# Side-chain changes in a minibinder against bifunctional riboflavin kinase/FMN adenylyltransferase

The target was the bifunctional riboflavin kinase/FMN adenylyltransferase of Pseudomonadota, possibly a single domain of it.

Target sequence: MRCKRMAWLMTYPERLPLDGGCVVAIGNFDGVHAGHRSLLAVAKADAQAQNVPLVVLTFEPHPRSILRPDVPLKRLTTLDEKLGLLDAAGVDGVAVLGFTPDVAAWTPEAFVQDILLDWLGAKIVCVGENFRFGRKAAGDVALLTAETRFTTRAVTLLKDDGGVVSSSRLRG

Starting minibinder: MTKKEFKEVLEELEGMIGTALEVAEYLFDEIGMRDLEELRELFEEAKGDYGDKEFRELIIREFEELNNQ

Folding the sequences together gives this model.
Amino acid sequence: MRCKRMAWLMTYPERLPLDGGCVVAIGNFDGVHAGHRSLLAVAKADAQAQNVPLVVLTFEPHPRSILRPDVPLKRLTTLDEKLGLLDAAGVDGVAVLGFTPDVAAWTPEAFVQDILLDWLGAKIVCVGENFRFGRKAAGDVALLTAETRFTTRAVTLLKDDGGVVSSSRLRG
Amino acid sequence: MTKKEFKEVLEELEGMIGTALEVAEYLFDEIGMRDLEELRELFEEAKGDYGDKEFRELIIREFEELNNQ
């Protein structure tokens, strides 16, 4: 029943409280569901094995920003709720990338260099299978796997709970 | 959806980062889309400007599964 250390939350381009790299799990994590828990479990095991923090990279619309000034408090509360759920799941930090036109225009290569390497210092990148990124979803897991400066782990996301996705559906 | 709404959804999809399931969940839960023909129409409006055919087919499959639950 004791609380764990609180996960930090930082928004690009703020300097992250990291000094030896991290394992990063990437996703929206809106309402952390069974699939997100399976991804986080794999990422947590990797972070423990490497003795580095587990960081979630997530995305939000503009923070209480220029485009929607009259809704900023609700978005902060929603982000706080996401942080609480991820903290309870054992995440050490949450790195937030604002969902702006500049971000939407990034090439896959720029995302890898500027975000995963320069900002996060990722040692291991954990994503769901068929993960896409960069302008027009041009970046894929193959591009991540080809990168030699970190290890990529593609995880099959479970759909119902922390257990196995319905095997009866798979057998027909 | 109206043509204006399709364009707005496409603009968000162009910057969206995630798996086919996460994209399908966005369309299903946030947009409230339930009609598979509407989803196909969305991708035809995109004219190849979003992902490739393989990724779009994965999104359709995930969307169908959400609809069948």

All structures and binding changes described here were computed, and none was measured.

## 1. F55L and E65L

In helix 4 of the binder, F55 lay against target R132 and A137, and E65 formed a salt bridge with target K159. Judged against the starting design, F55L with E65L conferred greatly diminished predicted binding. The candidate could not be docked reliably. Losing the aromatic ring, the charge pair or both may have been responsible.

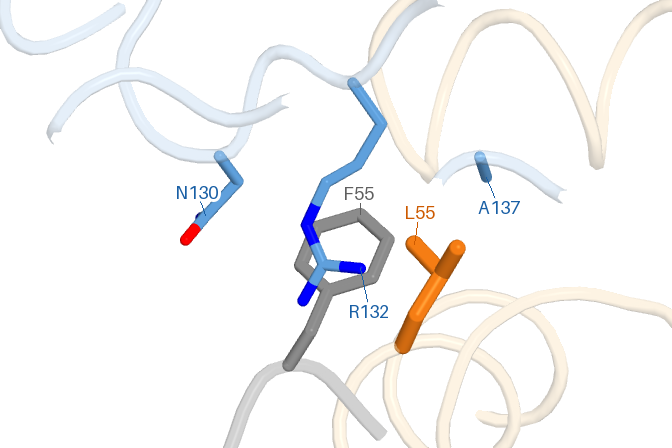
F55L beside target N130, R132 and A137, with the old side chain gray, the new one orange and target residues blue. In every panel, a dashed line is a polar contact in that particular model; the text follows the consensus of the predictions, so the two can differ.

## 2. I17S, E25K and F55E

Binder loop residue I17 sat among target F59, F111, F131 and F133, while E25 in helix 2 grazed H33 and F55 met R132 and A137. Against the starting design, I17S, E25K and F55E together likely lost on binding, and heavily. No dependable pose emerged. A small, polar serine would fill a phenylalanine pocket poorly, although its effect was not isolated.

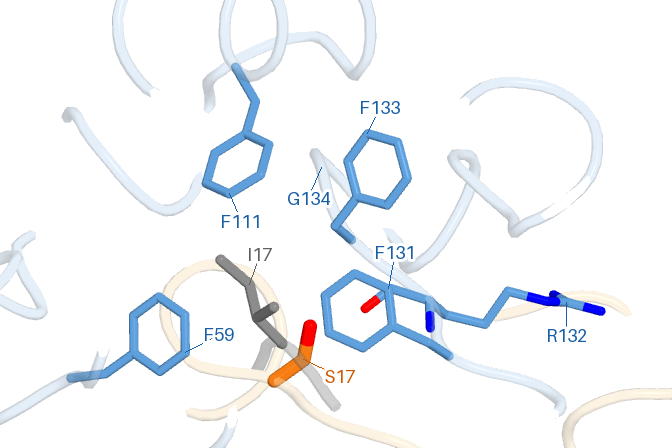
I17S among target F59, F111, F131 and F133, with the candidate overlaid on the earlier pose.

## 3. M16V

M16, in the same binder loop, rested on target F99. The prediction was that, should M16V be made, recognition of the target would deteriorate sharply. This change alone left the pose uncertain. Valine, shorter and branched near the backbone, may have failed to reach F99 or disturbed the loop.

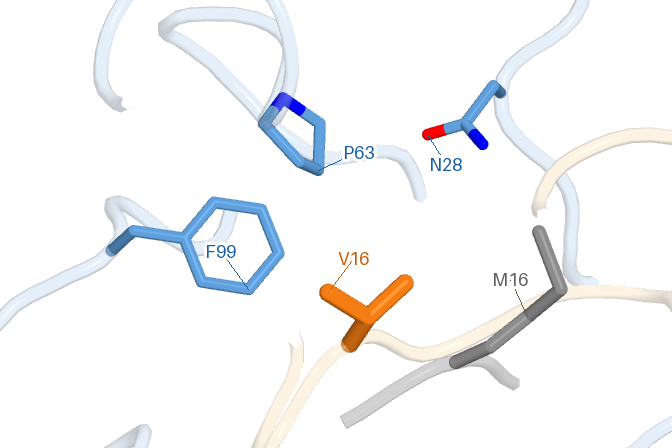
M16V near target N28, P63 and F99.

## 4. E12F, A20H and D52K

Binder E12 in helix 1 brushed target F99, A20 in helix 2 hydrogen-bonded through its backbone to N130, and loop residue D52 paired with R132. With E12F, A20H and D52K in place, predicted binding fell steeply. The placement of the binder was unresolved. Lysine may have repelled R132, but either added ring could also have interfered.

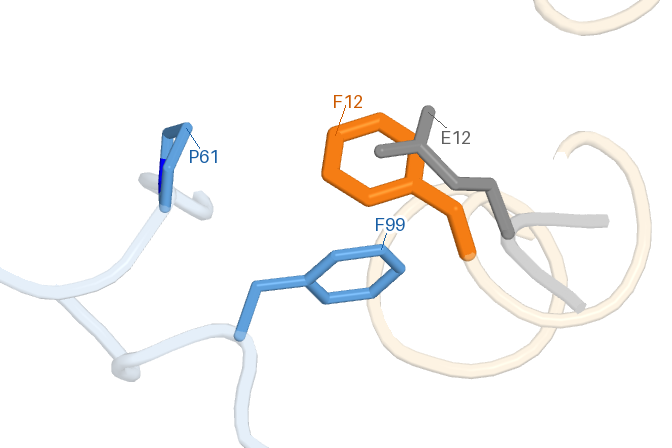
E12F near target P61 and F99, with the candidate overlaid on the earlier pose.

## 5. E12D, E62D and E65M

Binder E12 had only marginal contact with target F99, whereas E62 and E65 in helix 4 both formed salt bridges with K159. For the target, the combination of E12D, E62D and E65M was computed to be strongly unfavorable. No trustworthy complex was obtained. Shortening one acid and removing the other plausibly loosened the hold on K159, though E12D may have contributed.

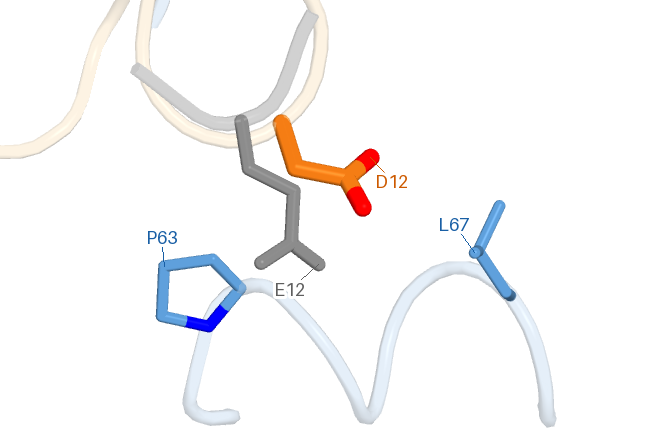
E12D near target P63 and L67.

## 6. G15L and D49N

G15, ending binder helix 1, lightly touched target F99 and A104, and loop residue D49 formed a salt bridge with K136. Relative to the starting design, G15L with D49N conferred much weaker modelled binding. The binding mode was again undetermined. Leucine may have crowded a turn suited to glycine, and asparagine lacked the charge to pair with K136.

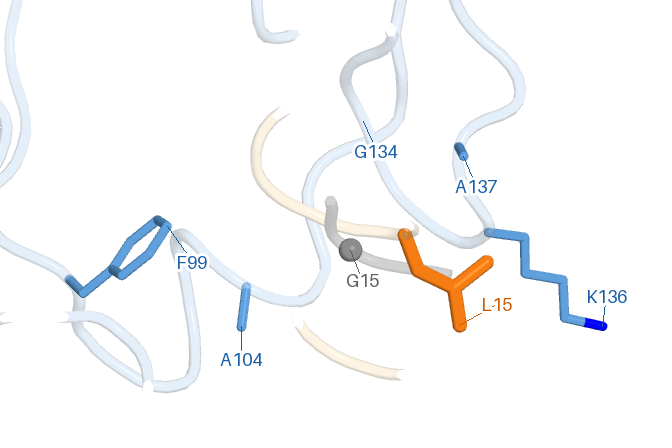
G15L with target F99, A104, G134, K136 and A137.

## 7. E30Q

E30, in binder helix 2, had no consistent contact with the target. Against the starting design, E30Q likely won on binding, and this candidate became the working design.

The glutamine settled against target P61 and L76. Binder M16 also reached target F59, while the bridge from binder E62 to K159 was lost. Removing the charge probably let the side chain approach a nonpolar patch near the target's acidic D30.

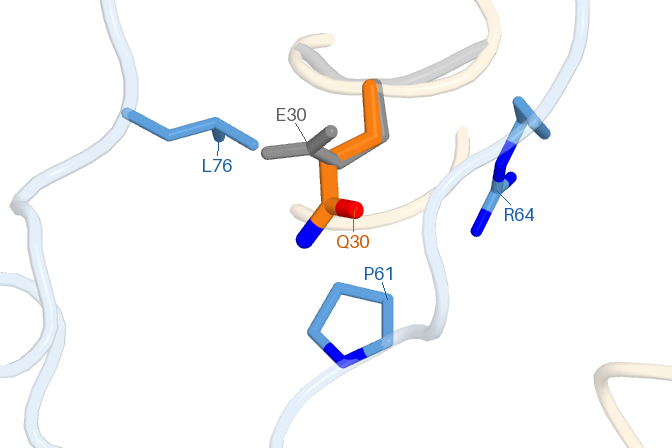
E30Q with target P61, R64 and L76, with the previous binder overlaid on the new pose.

## 8. K3E and I17Y

Binder K3 in helix 1 made no lasting target contact, and I17 occupied the pocket of target F59, F111, F131 and F133. Should K3E and I17Y be made, recognition was expected to improve over the working design, and both were carried forward.

Y17 kept the phenylalanine contacts, reached target G134 and hydrogen-bonded through its backbone to N28. The pose shifted: binder E62 and E65 bridged to K159, while M16 left F59 and Q30 left P61. The larger ring probably filled the aromatic pocket better. E3 remained out of contact, but a contribution from it could not be excluded.

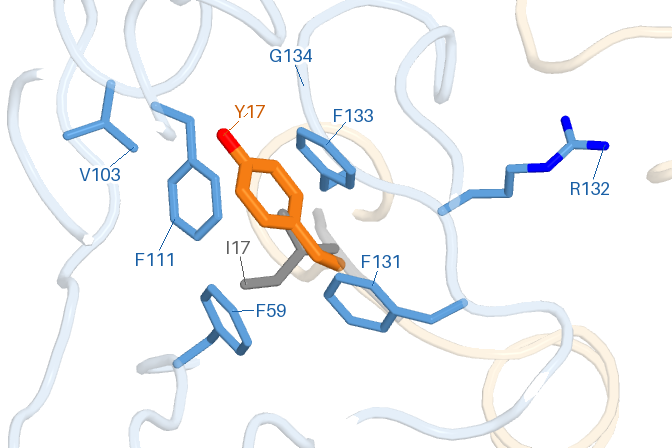
I17Y with target F59, V103, F111, F131, F133 and G134.

## 9. Q30L

Binder Q30 now hydrogen-bonded to the backbone of target K74 and leaned on L76. With Q30L in place, predicted binding fell, and glutamine was retained. Leucine only skimmed target L73. The site apparently rewarded a neutral side chain capable of hydrogen bonding more than a purely hydrophobic one.

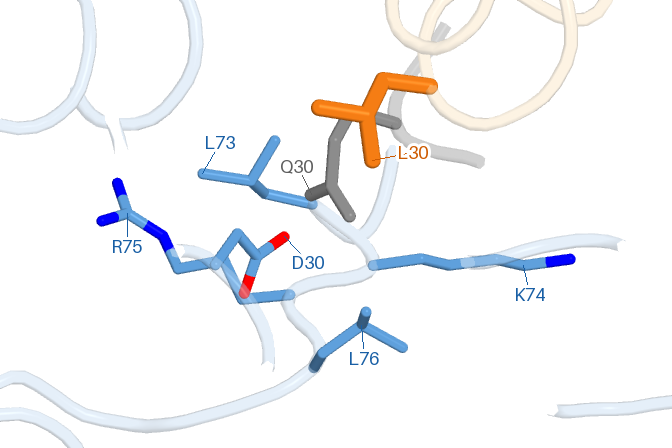
Q30L near target D30, L73, K74 and L76.

## 10. E14Y, D29E and F55Y

Binder E14 in helix 1 touched target K136, D29 in helix 2 lay along K74 with a backbone-to-backbone hydrogen bond, and F55 met R132 and A137. The set of E14Y, D29E and F55Y was computed to be favorable, and all three entered the working design.

Y14 lay against target R135 and K136 and made a backbone hydrogen bond with the latter. E29 and Y55 preserved their predecessors' contacts, and binder E12 gained a salt bridge with target R64. A ring spread over long basic side chains could explain the gain, but no change was tested alone.

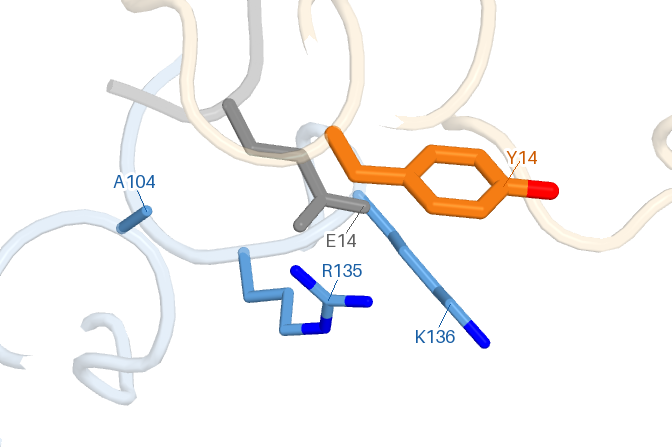
E14Y with target A104, R135 and K136.

## 11. L58P

L58, within binder helix 4, rested against target N130. Judged against the working design, L58P conferred severely diminished predicted binding.

Proline still touched N130, and binder Y17 gained a hydrogen bond to the target V103 backbone. However, binder E12 lost its bridge to R64, E29 its packing with K74, and Q30 its contact with L76. Proline lacks the amide hydrogen that a helix needs, so a distortion may have spread across the interface.

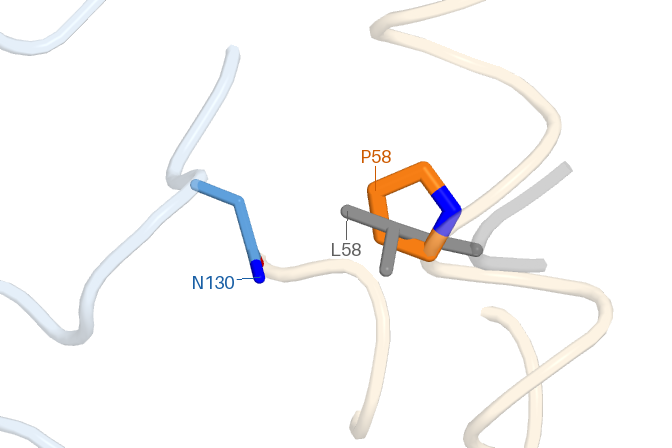
L58P beside target N130.

## 12. G51S and L58R

Binder loop residue G51 shared a backbone hydrogen bond with target K136, and L58 contacted N130. Against the working design, G51S with L58R likely lost on binding by a wide margin.

S51 lost that bond and scarcely met K136, while R58 stayed on N130. Binder E12 left target R64, and E29 no longer packed against K74. The loop may have needed glycine's flexibility, or the added arginine may have been unwelcome near target R132.

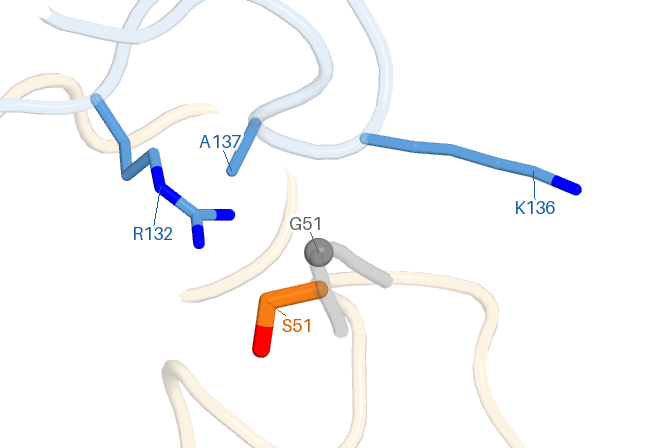
G51S near target R132, K136 and A137.

## 13. E11D, L58M and Q69L

Binder E11 in helix 1 formed a salt bridge with target R135, L58 touched N130, and the terminal Q69 grazed S168 and R171. Should E11D, L58M and Q69L be made, recognition was predicted to deteriorate relative to the working design. M58 maintained the N130 contact, but neither D11 nor L69 engaged the target consistently. Aspartate was probably too short to reach R135, although the other changes may have shared the cost.

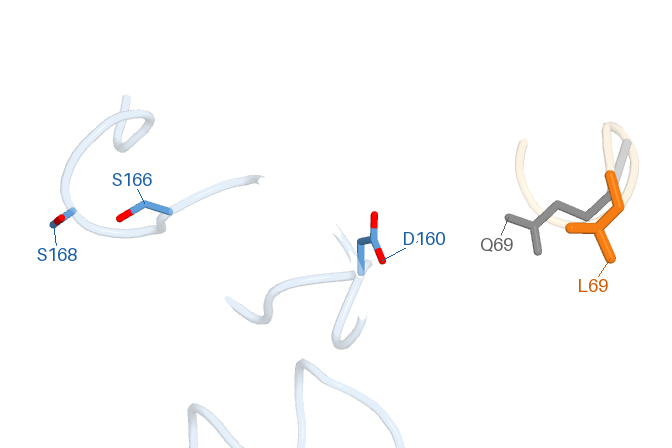
Q69L near target D160, S166 and S168.

## 14. Y14K, Q30E and L58M

Binder Y14 covered target R135 and K136, Q30 engaged the K74 backbone and L76, and L58 met N130. With Y14K, Q30E and L58M in place, modelled binding fell far below that of the working design.

K14 kept only the backbone bond to K136, M58 remained on N130, and E30 touched target R75 but lay close to the like-charged target D30. Binder T19 and E22 gained contacts with N130 and G27, while E38 lost its bridge to R68, and E29 and D49 lost packing with K74 and K136. Repulsion at positions 14 and 30 was a plausible cause, consistent with the earlier benefit of E30Q.

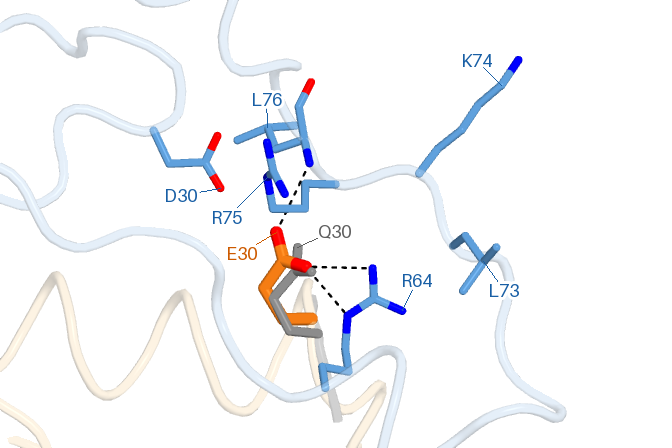
Q30E with target D30, K74, R75 and L76.

## 15. T19L and Q30V

Binder loop residue T19 nestled against target G128 and F131, and Q30 bonded to the K74 backbone beside L76. The pairing of T19L and Q30V was computed to be highly unfavorable against the working design.

L19 met target N130, F131 and L157, and V30 touched L73. The pose moved, costing binder E12 its hold on R64 and E29 its packing with K74. The bulkier residue 19 may have displaced the binder, and valine, like leucine earlier, could not replace the glutamine's hydrogen bond.

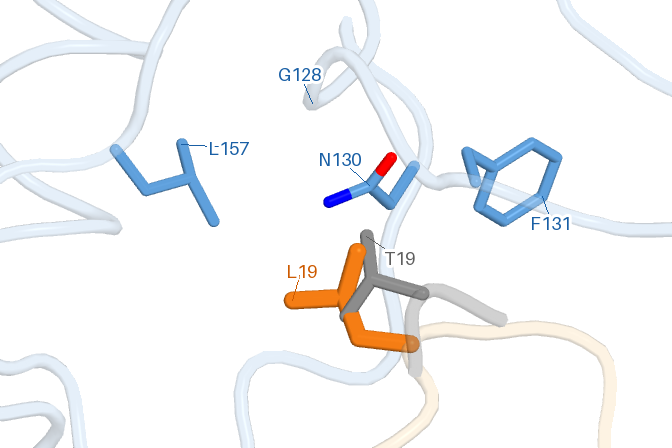
T19L with target G128, N130, F131 and L157.

## 16. D52Q and Y55G

Binder D52 formed a salt bridge with target R132, and Y55 lay against R132 and A137. Compared with the working design, D52Q with Y55G conferred drastically diminished predicted binding. No reliable arrangement was found. Removing both the charge and the ring probably left R132 poorly held, and glycine may also have destabilized helix 4.

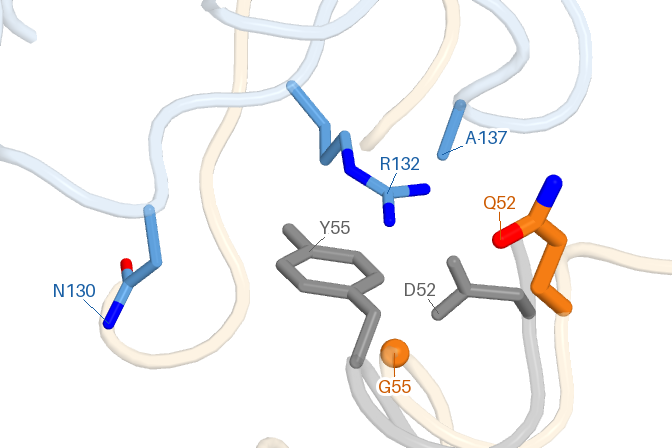
Y55G and D52Q near target N130, R132 and A137, with the candidate overlaid on the earlier pose.

## The final design and the target's preferences

The best design was candidate 10, which carried K3E, E14Y, I17Y, D29E, E30Q and F55Y. Its interface was modelled with confidence, and its predicted binding far exceeded that of the starting design.

Final sequence: MTEKEFKEVLEELYGMYGTALEVAEYLFEQIGMRDLEELRELFEEAKGDYGDKEYRELIIREFEELNNQ

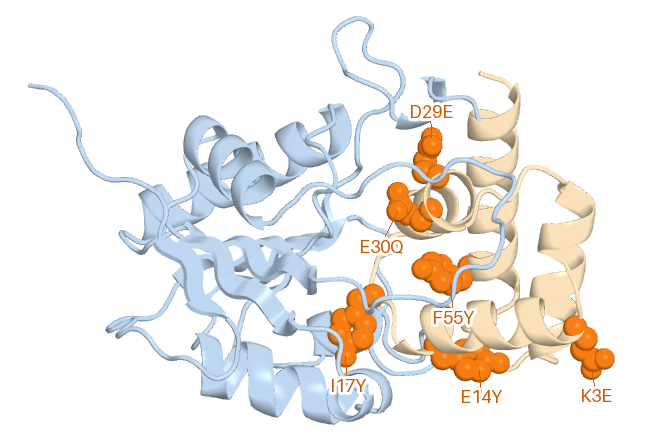
The final complex, with the target pale blue, the binder pale orange and the changed side chains as orange spheres.

The predictions favored aromatic side chains at binder position 17, in the target's phenylalanine pocket, at 14, against R135 and K136, and at 55, against R132 and A137. Position 30 preferred glutamine, a neutral hydrogen-bonding residue, to glutamate or leucine. Backbone bonds from binder residues 14, 18, 20 and 51 held the target loop spanning N130 to K136, and the best design retained G15, M16, T19, G51 and L58 around it.

Binder acids matched the surrounding basic target residues: E11 with R135, E12 with R64, E38 with R68, D49 with K136, D52 with R132, and E62 and E65 with K159. Although most of the evidence came from combined changes, the predictions argued against shortening or neutralizing these paired acids and against adding positive charge nearby. They also disfavored removing the aromatic rings, placing an acid beside target D30, and introducing valine at binder position 16 or proline at 58.